Target, an outer membrane beta-barrel protein from Thaumasiovibrio subtropicus: MTLFSAVNAAEHSHEHQHEYQPEYKHRIGLGKSSSEIDGHDYGDGFKFTYGYDFNQIFGFFVSAEKNDDISVSDSTGSWESDGTTWKLGTDIGYTFEFDKLSVKPYGAVGFFSYDETGEICLHSRYGYGCIPTEYDDSGVYYGLGLRLNYDRVYIEVQKDFLEVENYDLDQLSFSLGYRF

Starting binder, a nanobody: EVQLVESGGGLVQPGGSLRLSCAASGRTFFIYILAWFRQAPGQEREFVAGIGWNGDDTLYADSVRGRFTNSRDNSKNTLYLQMNSLRAEDTAVYYCAAFGKPPNDEEKPGQLQKYWGQGTLVTVSS

Backbone model:
Amino acid sequence: MTLFSAVNAAEHSHEHQHEYQPEYKHRIGLGKSSSEIDGHDYGDGFKFTYGYDFNQIFGFFVSAEKNDDISVSDSTGSWESDGTTWKLGTDIGYTFEFDKLSVKPYGAVGFFSYDETGEICLHSRYGYGCIPTEYDDSGVYYGLGLRLNYDRVYIEVQKDFLEVENYDLDQLSFSLGYRF
Amino acid sequence: EVQLVESGGGLVQPGGSLRLSCAASGRTFFIYILAWFRQAPGQEREFVAGIGWNGDDTLYADSVRGRFTNSRDNSKNTLYLQMNSLRAEDTAVYYCAAFGKPPNDEEKPGQLQKYWGQGTLVTVSS
Repeated sequence: MTLFSAVNAAEHSHEHQHEYQPEYKHRIGLGKSSSEIDGHDYGDGFKFTYGYDFNQIFGFFVSAEKNDDISVSDSTGSWESDGTTWKLGTDIGYTFEFDKLSVKPYGAVGFFSYDETGEICLHSRYGYGCIPTEYDDSGVYYGLGLRLNYDRVYIEVQKDFLEVENYDLDQLSFSLGYRF
Repeated sequence: EVQLVESGGGLVQPGGSLRLSCAASGRTFFIYILAWFRQAPGQEREFVAGIGWNGDDTLYADSVRGRFTNSRDNSKNTLYLQMNSLRAEDTAVYYCAAFGKPPNDEEKPGQLQKYWGQGTLVTVSS
């Protein structure tokens, strides 16, 4: 009887602590992103995120990442492009709480849509011209991340692993955001 | 890495026609343009014609526009240059080139990735 009572008290104590955490379910964030294709730098850009946290484990998010143009040129020609990645996914992990501070290591899975547009130009003494380039793909992706919350403010790092036309596209982002 | 092999060069009379081929092999996925350049003796290499990877967009130097047609066969990764109404000034070594942005190790970062073939000689003479 005494052992059973102690187990019940411990269970209630743990549940009570989790139930009393302030719950900011919405978040918006802005960050910087860096992209690599097969380990090579493919551009830097900005990331915009909206998220919703259902509970201590599951959250959803929608994000858009816009990479800066990668511009290369030499005596024979030039190439410029920019890309946009839309993502819809769920972040699954556990939120560890320490007073006003909380830390969520998580995995992410979801869908992406990648669009790239650009232009390649050839230069010569007798002619000059440009050809548009377009490149699109979509699919599933996974990621790993870490979110640190302090009251209404959070910071987040996330690395995502996408496959675009059989090439590995890795995107690393660092975000600062607000919970409400 | 991309490897390019030209063929089809030879001797032809003025007003004649010739068709050059360039077979591309290796990792061509990041190639955005295939092109023909030529170099006459004592001259710098000059652009002749280019075609986008999808085959719809084509560039021509003014000196060959209307006479040369650039095309490609995606199933064979092969670039063609149909040369009609040939003139003596078209005599040159013709090079196939591929331009793109492949991921790369430690070569010249921030520059176009360029691949050149060995060249095929075209002589236009009576």

The site lies mostly on strands of the target. It includes aromatics (Y42, W79, Y135, Y167), a greasy patch (I120, L122, I131) and acids (D41, D74, E116). Numbering runs sequentially along each chain, with no antibody scheme. Every structure and binding outcome here is computed from models, and none is measured. Each mutant is built on, and compared with, the best design so far: the incumbent.

The first mutant, F30V with F99K, is predicted to bind more weakly. In the starting binder, F30 in CDR1 rests against the target's I37, and F99 in CDR3 against I120 and L122. The mutant cannot be placed reliably, so its contacts are unknown. Shrinking one hydrophobic side chain and charging another plausibly costs nonpolar contact.

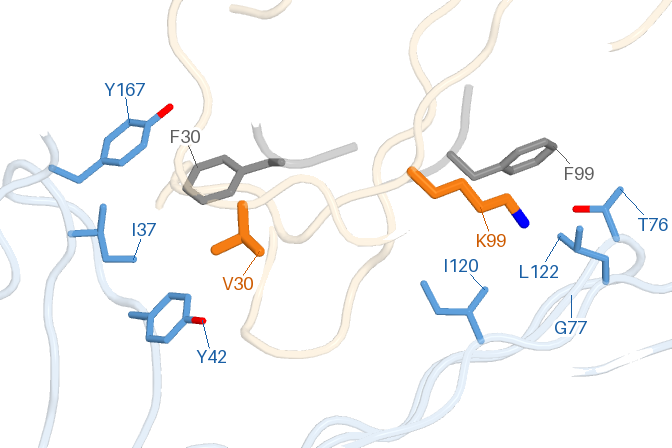
F30V and F99K near target I37, I120 and L122, with old side chains gray, new ones orange and target residues blue. In every panel, a dashed line is a polar contact in that particular model; the text goes by what most predictions agree on, which may be fewer bonds.

Y32R with E106D outperforms the start in silico and becomes the incumbent. In CDR1, Y32 lay against the target's W79 and T133. Arginine keeps both, adds Y135, hydrogen bonds to Y42 and forms a salt bridge with E116. A long cation suits an acid surrounded by aromatic rings. In CDR3, E106 had no stable contact and D106 sits near the like-charged target D41, so arginine is the likelier contributor.

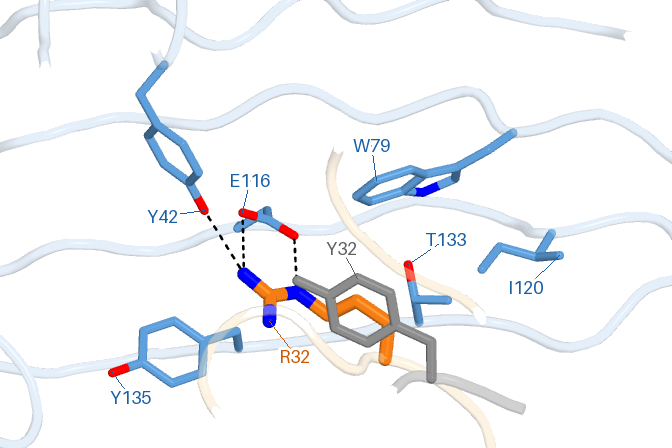
Y32R among target Y42, W79, E116, T133 and Y135.

Combining R32K and P102G is predicted to be damaging. Lysine preserves the bonds to the target's Y42 and E116 but trades Y135 for I120, while glycine gives up proline's contact with W79. The cause could be the loss of arginine's flat guanidinium, a looser CDR3, or both.

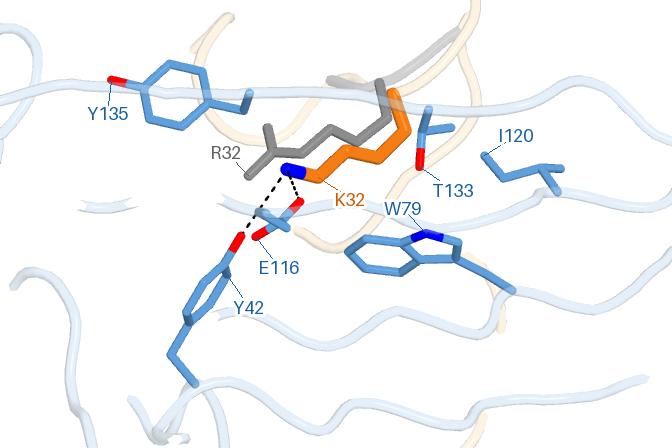
R32K beside target Y42, W79, E116, I120 and Y135.

K101N and P103R, both in CDR3, are predicted to be tolerated, leaving the incumbent in place. Asparagine loses lysine's contacts with target I70 and S81, but keeps W79 and hydrogen bonds to Y42 and E116. Where proline only grazed H40 and D41, arginine reaches Y42, N67, I70 and the backbone of D68. Gains and losses may cancel.

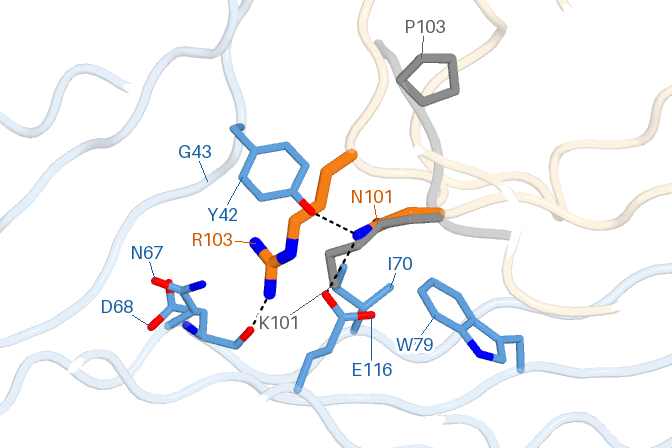
K101N and P103R near target Y42, N67, D68, I70 and E116.

F29Q with F99Y performs about as well as the incumbent in silico and is not kept. The binder's F29 spanned target I37, Y42, Y135, V164 and Y167, whereas glutamine touches only Y167. Tyrosine at 99 holds L122 and lets go of T76. The ring at 29 seems less valuable than its reach suggests.

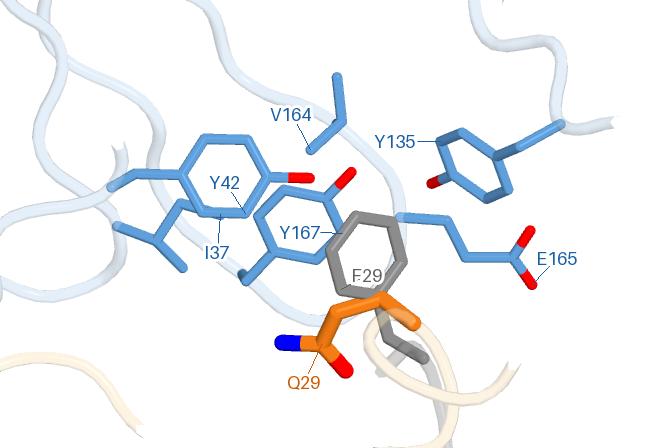
F29Q near target I37, Y42, Y135, V164 and Y167.

Predicted binding is essentially unchanged by I33F with P103V, and the incumbent stays. In CDR1, phenylalanine covers the same target residues as isoleucine: I120, L122 and I131. Valine, like proline, merely brushes H40 and D41. The extra bulk finds no new partner.

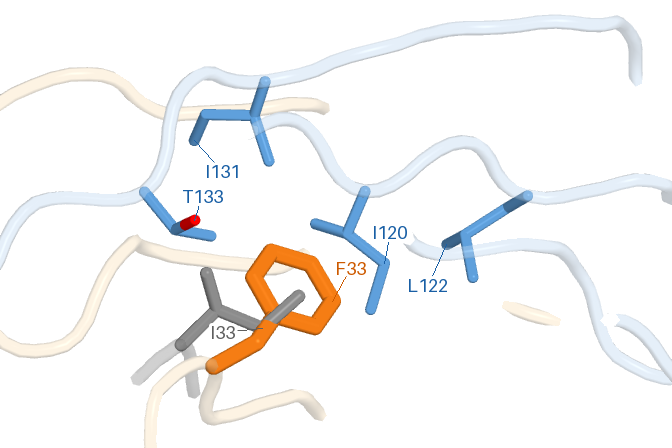
I33F against target I120, L122 and I131.

The CDR3 pair G110I and K114Y is predicted to be tolerated, without displacing the incumbent. Glycine's backbone hydrogen bond to target S73 gives way to isoleucine contact with V72. Tyrosine still leans on T76 but cannot replace lysine's salt bridge to D74, so that bridge appears dispensable in this pairing.

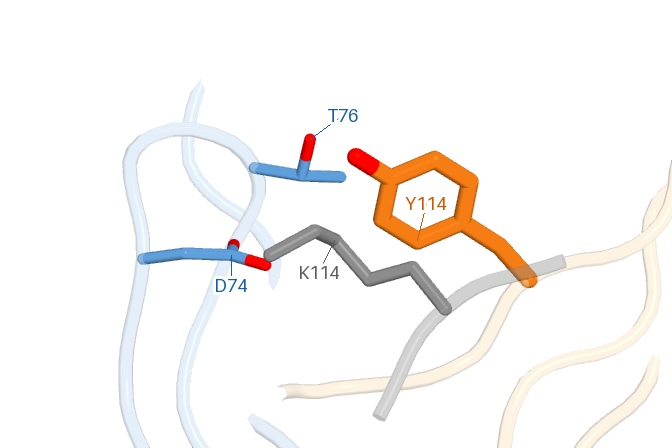
K114Y beside target D74 and T76.

P103F with L112F also comes out level in silico and is set aside. F103 settles against target H40. The larger ring at 112 retains leucine's V72, G77 and W79 and adds T76, S78 and I120, but the backbone bond to D74 disappears, as does the binder's F99 contact with L122. Wider coverage here brings no predicted gain.

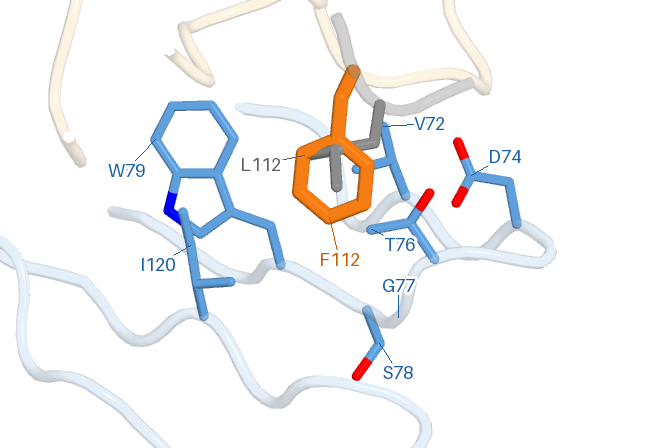
L112F among target V72, D74, T76, W79 and I120.

For T28F with K101Y, the prediction is neutral, so neither is carried forward. CDR1 position 28 goes from no lasting contact to skimming target E165. Y101 lies against Y42, I70 and W79 as lysine did, without the hydrogen bond to S81. A ring can apparently stand in for lysine's hydrocarbon stem.

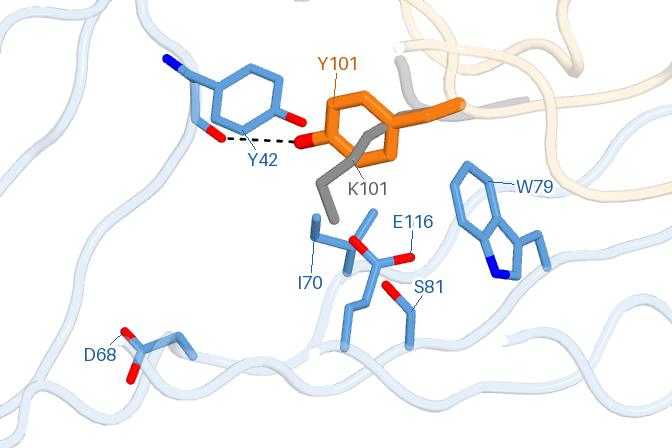
K101Y near target Y42, I70, W79 and S81.

The mutant carrying F29I and G100A is predicted to bind more tightly and takes over as incumbent. Isoleucine keeps only V164 and Y167 of the ring's target partners, and alanine, like glycine, scarcely meets W79. Elsewhere, binder P103 gains Y42 and L112 packs against D74. The edited residues' contacts don't explain the gain, though a smaller residue at 29 or a stiffer CDR3 might help the loops settle.

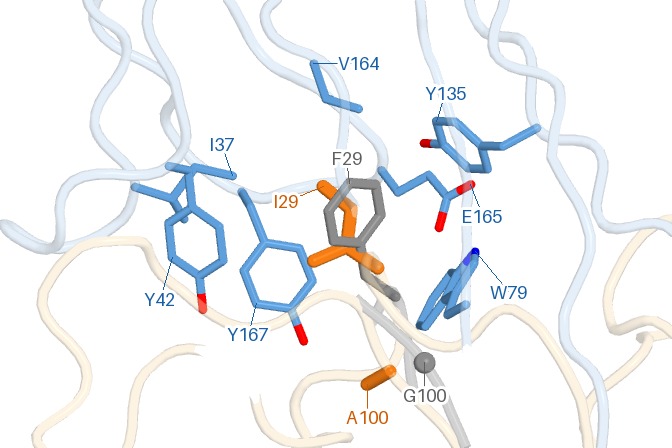
F29I and G100A near target Y42, W79, V164 and Y167.

N104Y with K114E underperforms in silico. In CDR3, asparagine packed against target D41 and shared a backbone hydrogen bond with it, while tyrosine only glances off D41, Y42 and G43. Glutamate at 114 hydrogen bonds to T76 but puts a negative charge beside D74. Since tyrosine was tolerated there, repulsion may matter more than the missing salt bridge, although N104Y could also be responsible.

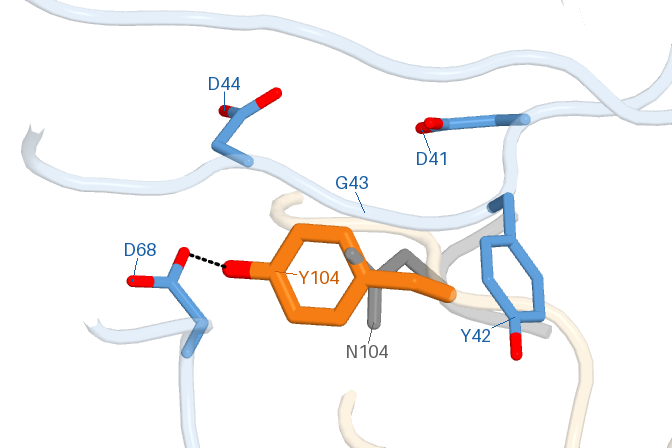
N104Y beside target D41, Y42 and G43.

Weaker binding is predicted for the CDR1 pair R27P and I29F. Proline stays against target Y167 but forfeits arginine's salt bridge to D38, and may constrain the loop. Phenylalanine regains I37, Y42 and Y135, yet the broader footprint does not rescue the mutant.

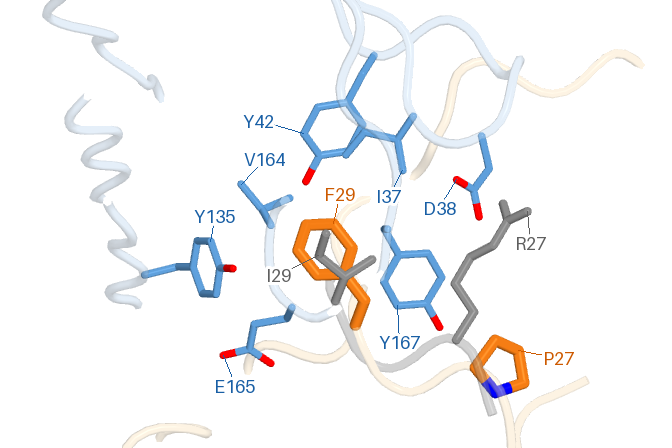
R27P and I29F near target I37, D38, Y42, Y135 and Y167.

D57A with G110L makes no clear difference in silico, and the incumbent stands. In CDR2, alanine touches target P132 just as aspartate did, suggesting that the charge adds little. Leucine at 110 repeats isoleucine's trade, giving up the backbone bond to S73 for contact with V72.

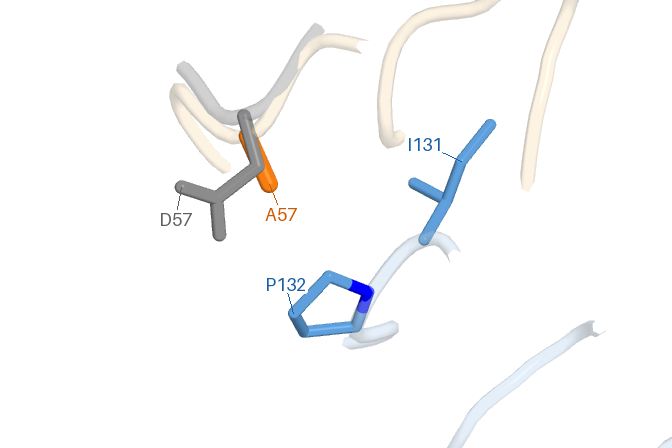
D57A next to target I131 and P132.

I33A with P103R is predicted to be advantageous, making this mutant the incumbent. Isoleucine pressed on target I120, I131 and T133, which alanine hardly reaches. Arginine loses proline's contact with Y42 and hovers at the edge of H40 and D41. Meanwhile, binder R32 gains a hydrogen bond to Y42 and packs against E116. Trimming its neighbor may let R32 seat better, or R103 may suit the acidic surroundings, but neither edit is tested alone.

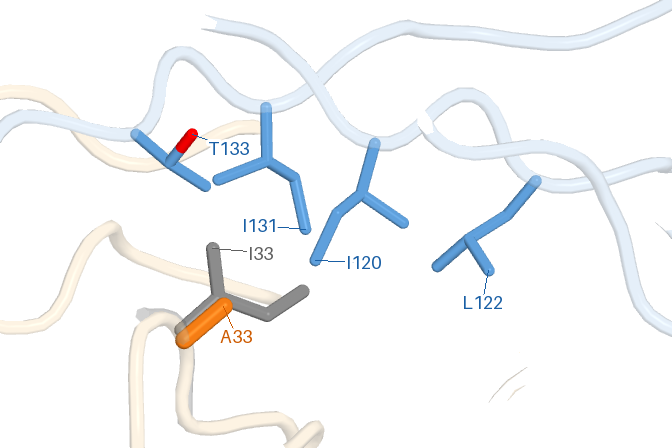
I33A near target I120, I131 and T133.

I29F with K101N is predicted to bind more weakly. Phenylalanine picks up target Y42 and V164 and drops E165. K101 had been packing on Y42 and I70, hydrogen bonding to the target's Y114 and forming a salt bridge with E116. Asparagine offers only a hydrogen bond to Y42. K101N was tolerated in an earlier pairing, so either the lysine matters more now or the returning ring is at fault.

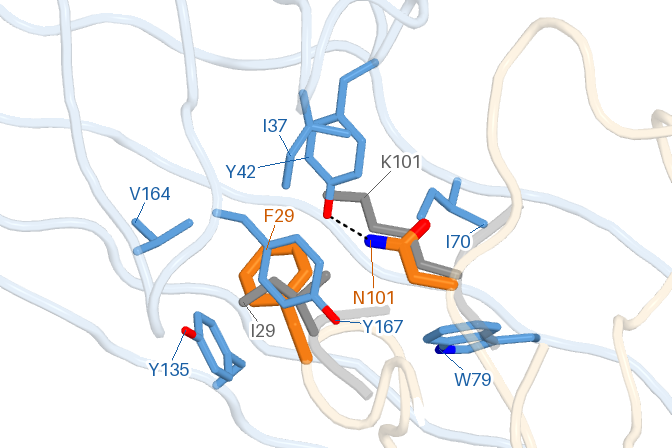
I29F and K101N near target Y42, I70, Y135, V164 and Y167.

The best design carries F29I, Y32R, I33A, G100A, P103R and E106D. It far outperforms the start in silico, with a moderately confident predicted interface.

Final binder: EVQLVESGGGLVQPGGSLRLSCAASGRTIFIRALAWFRQAPGQEREFVAGIGWNGDDTLYADSVRGRFTNSRDNSKNTLYLQMNSLRAEDTAVYYCAAFAKPRNDDEKPGQLQKYWGQGTLVTVSS

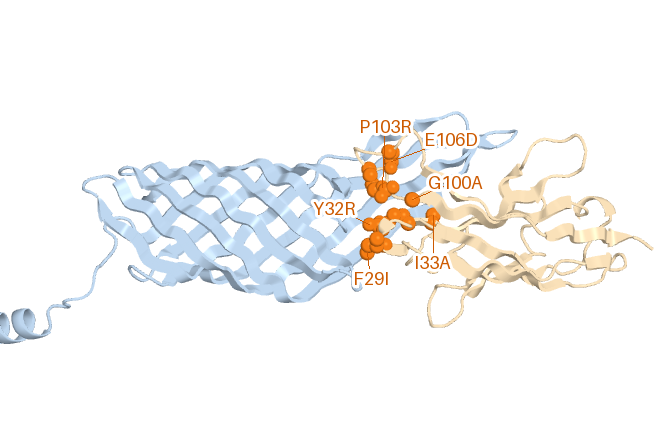
The final complex, with the target pale blue, the binder pale orange and side chains that differ from the start as orange spheres.

For this target, the predictions favor cations that pack against aromatics while reaching an acid: binder R32 and K101 both meet target Y42 and E116. They favor keeping hydrophobic side chains at binder 30 for I37, 99 for I120 and L122, and 112 for W79, with P102 also on W79 and N104 on D41. Compact residues do well, with isoleucine at 29 and alanine at 33 and 100, while added bulk generally earns nothing. Position 114 accepts lysine or tyrosine. Because edits came in pairs, the warnings are tentative: avoid an acid facing target D74, a charge at binder 99, glycine at 102, proline at 27 and a return to phenylalanine at 29.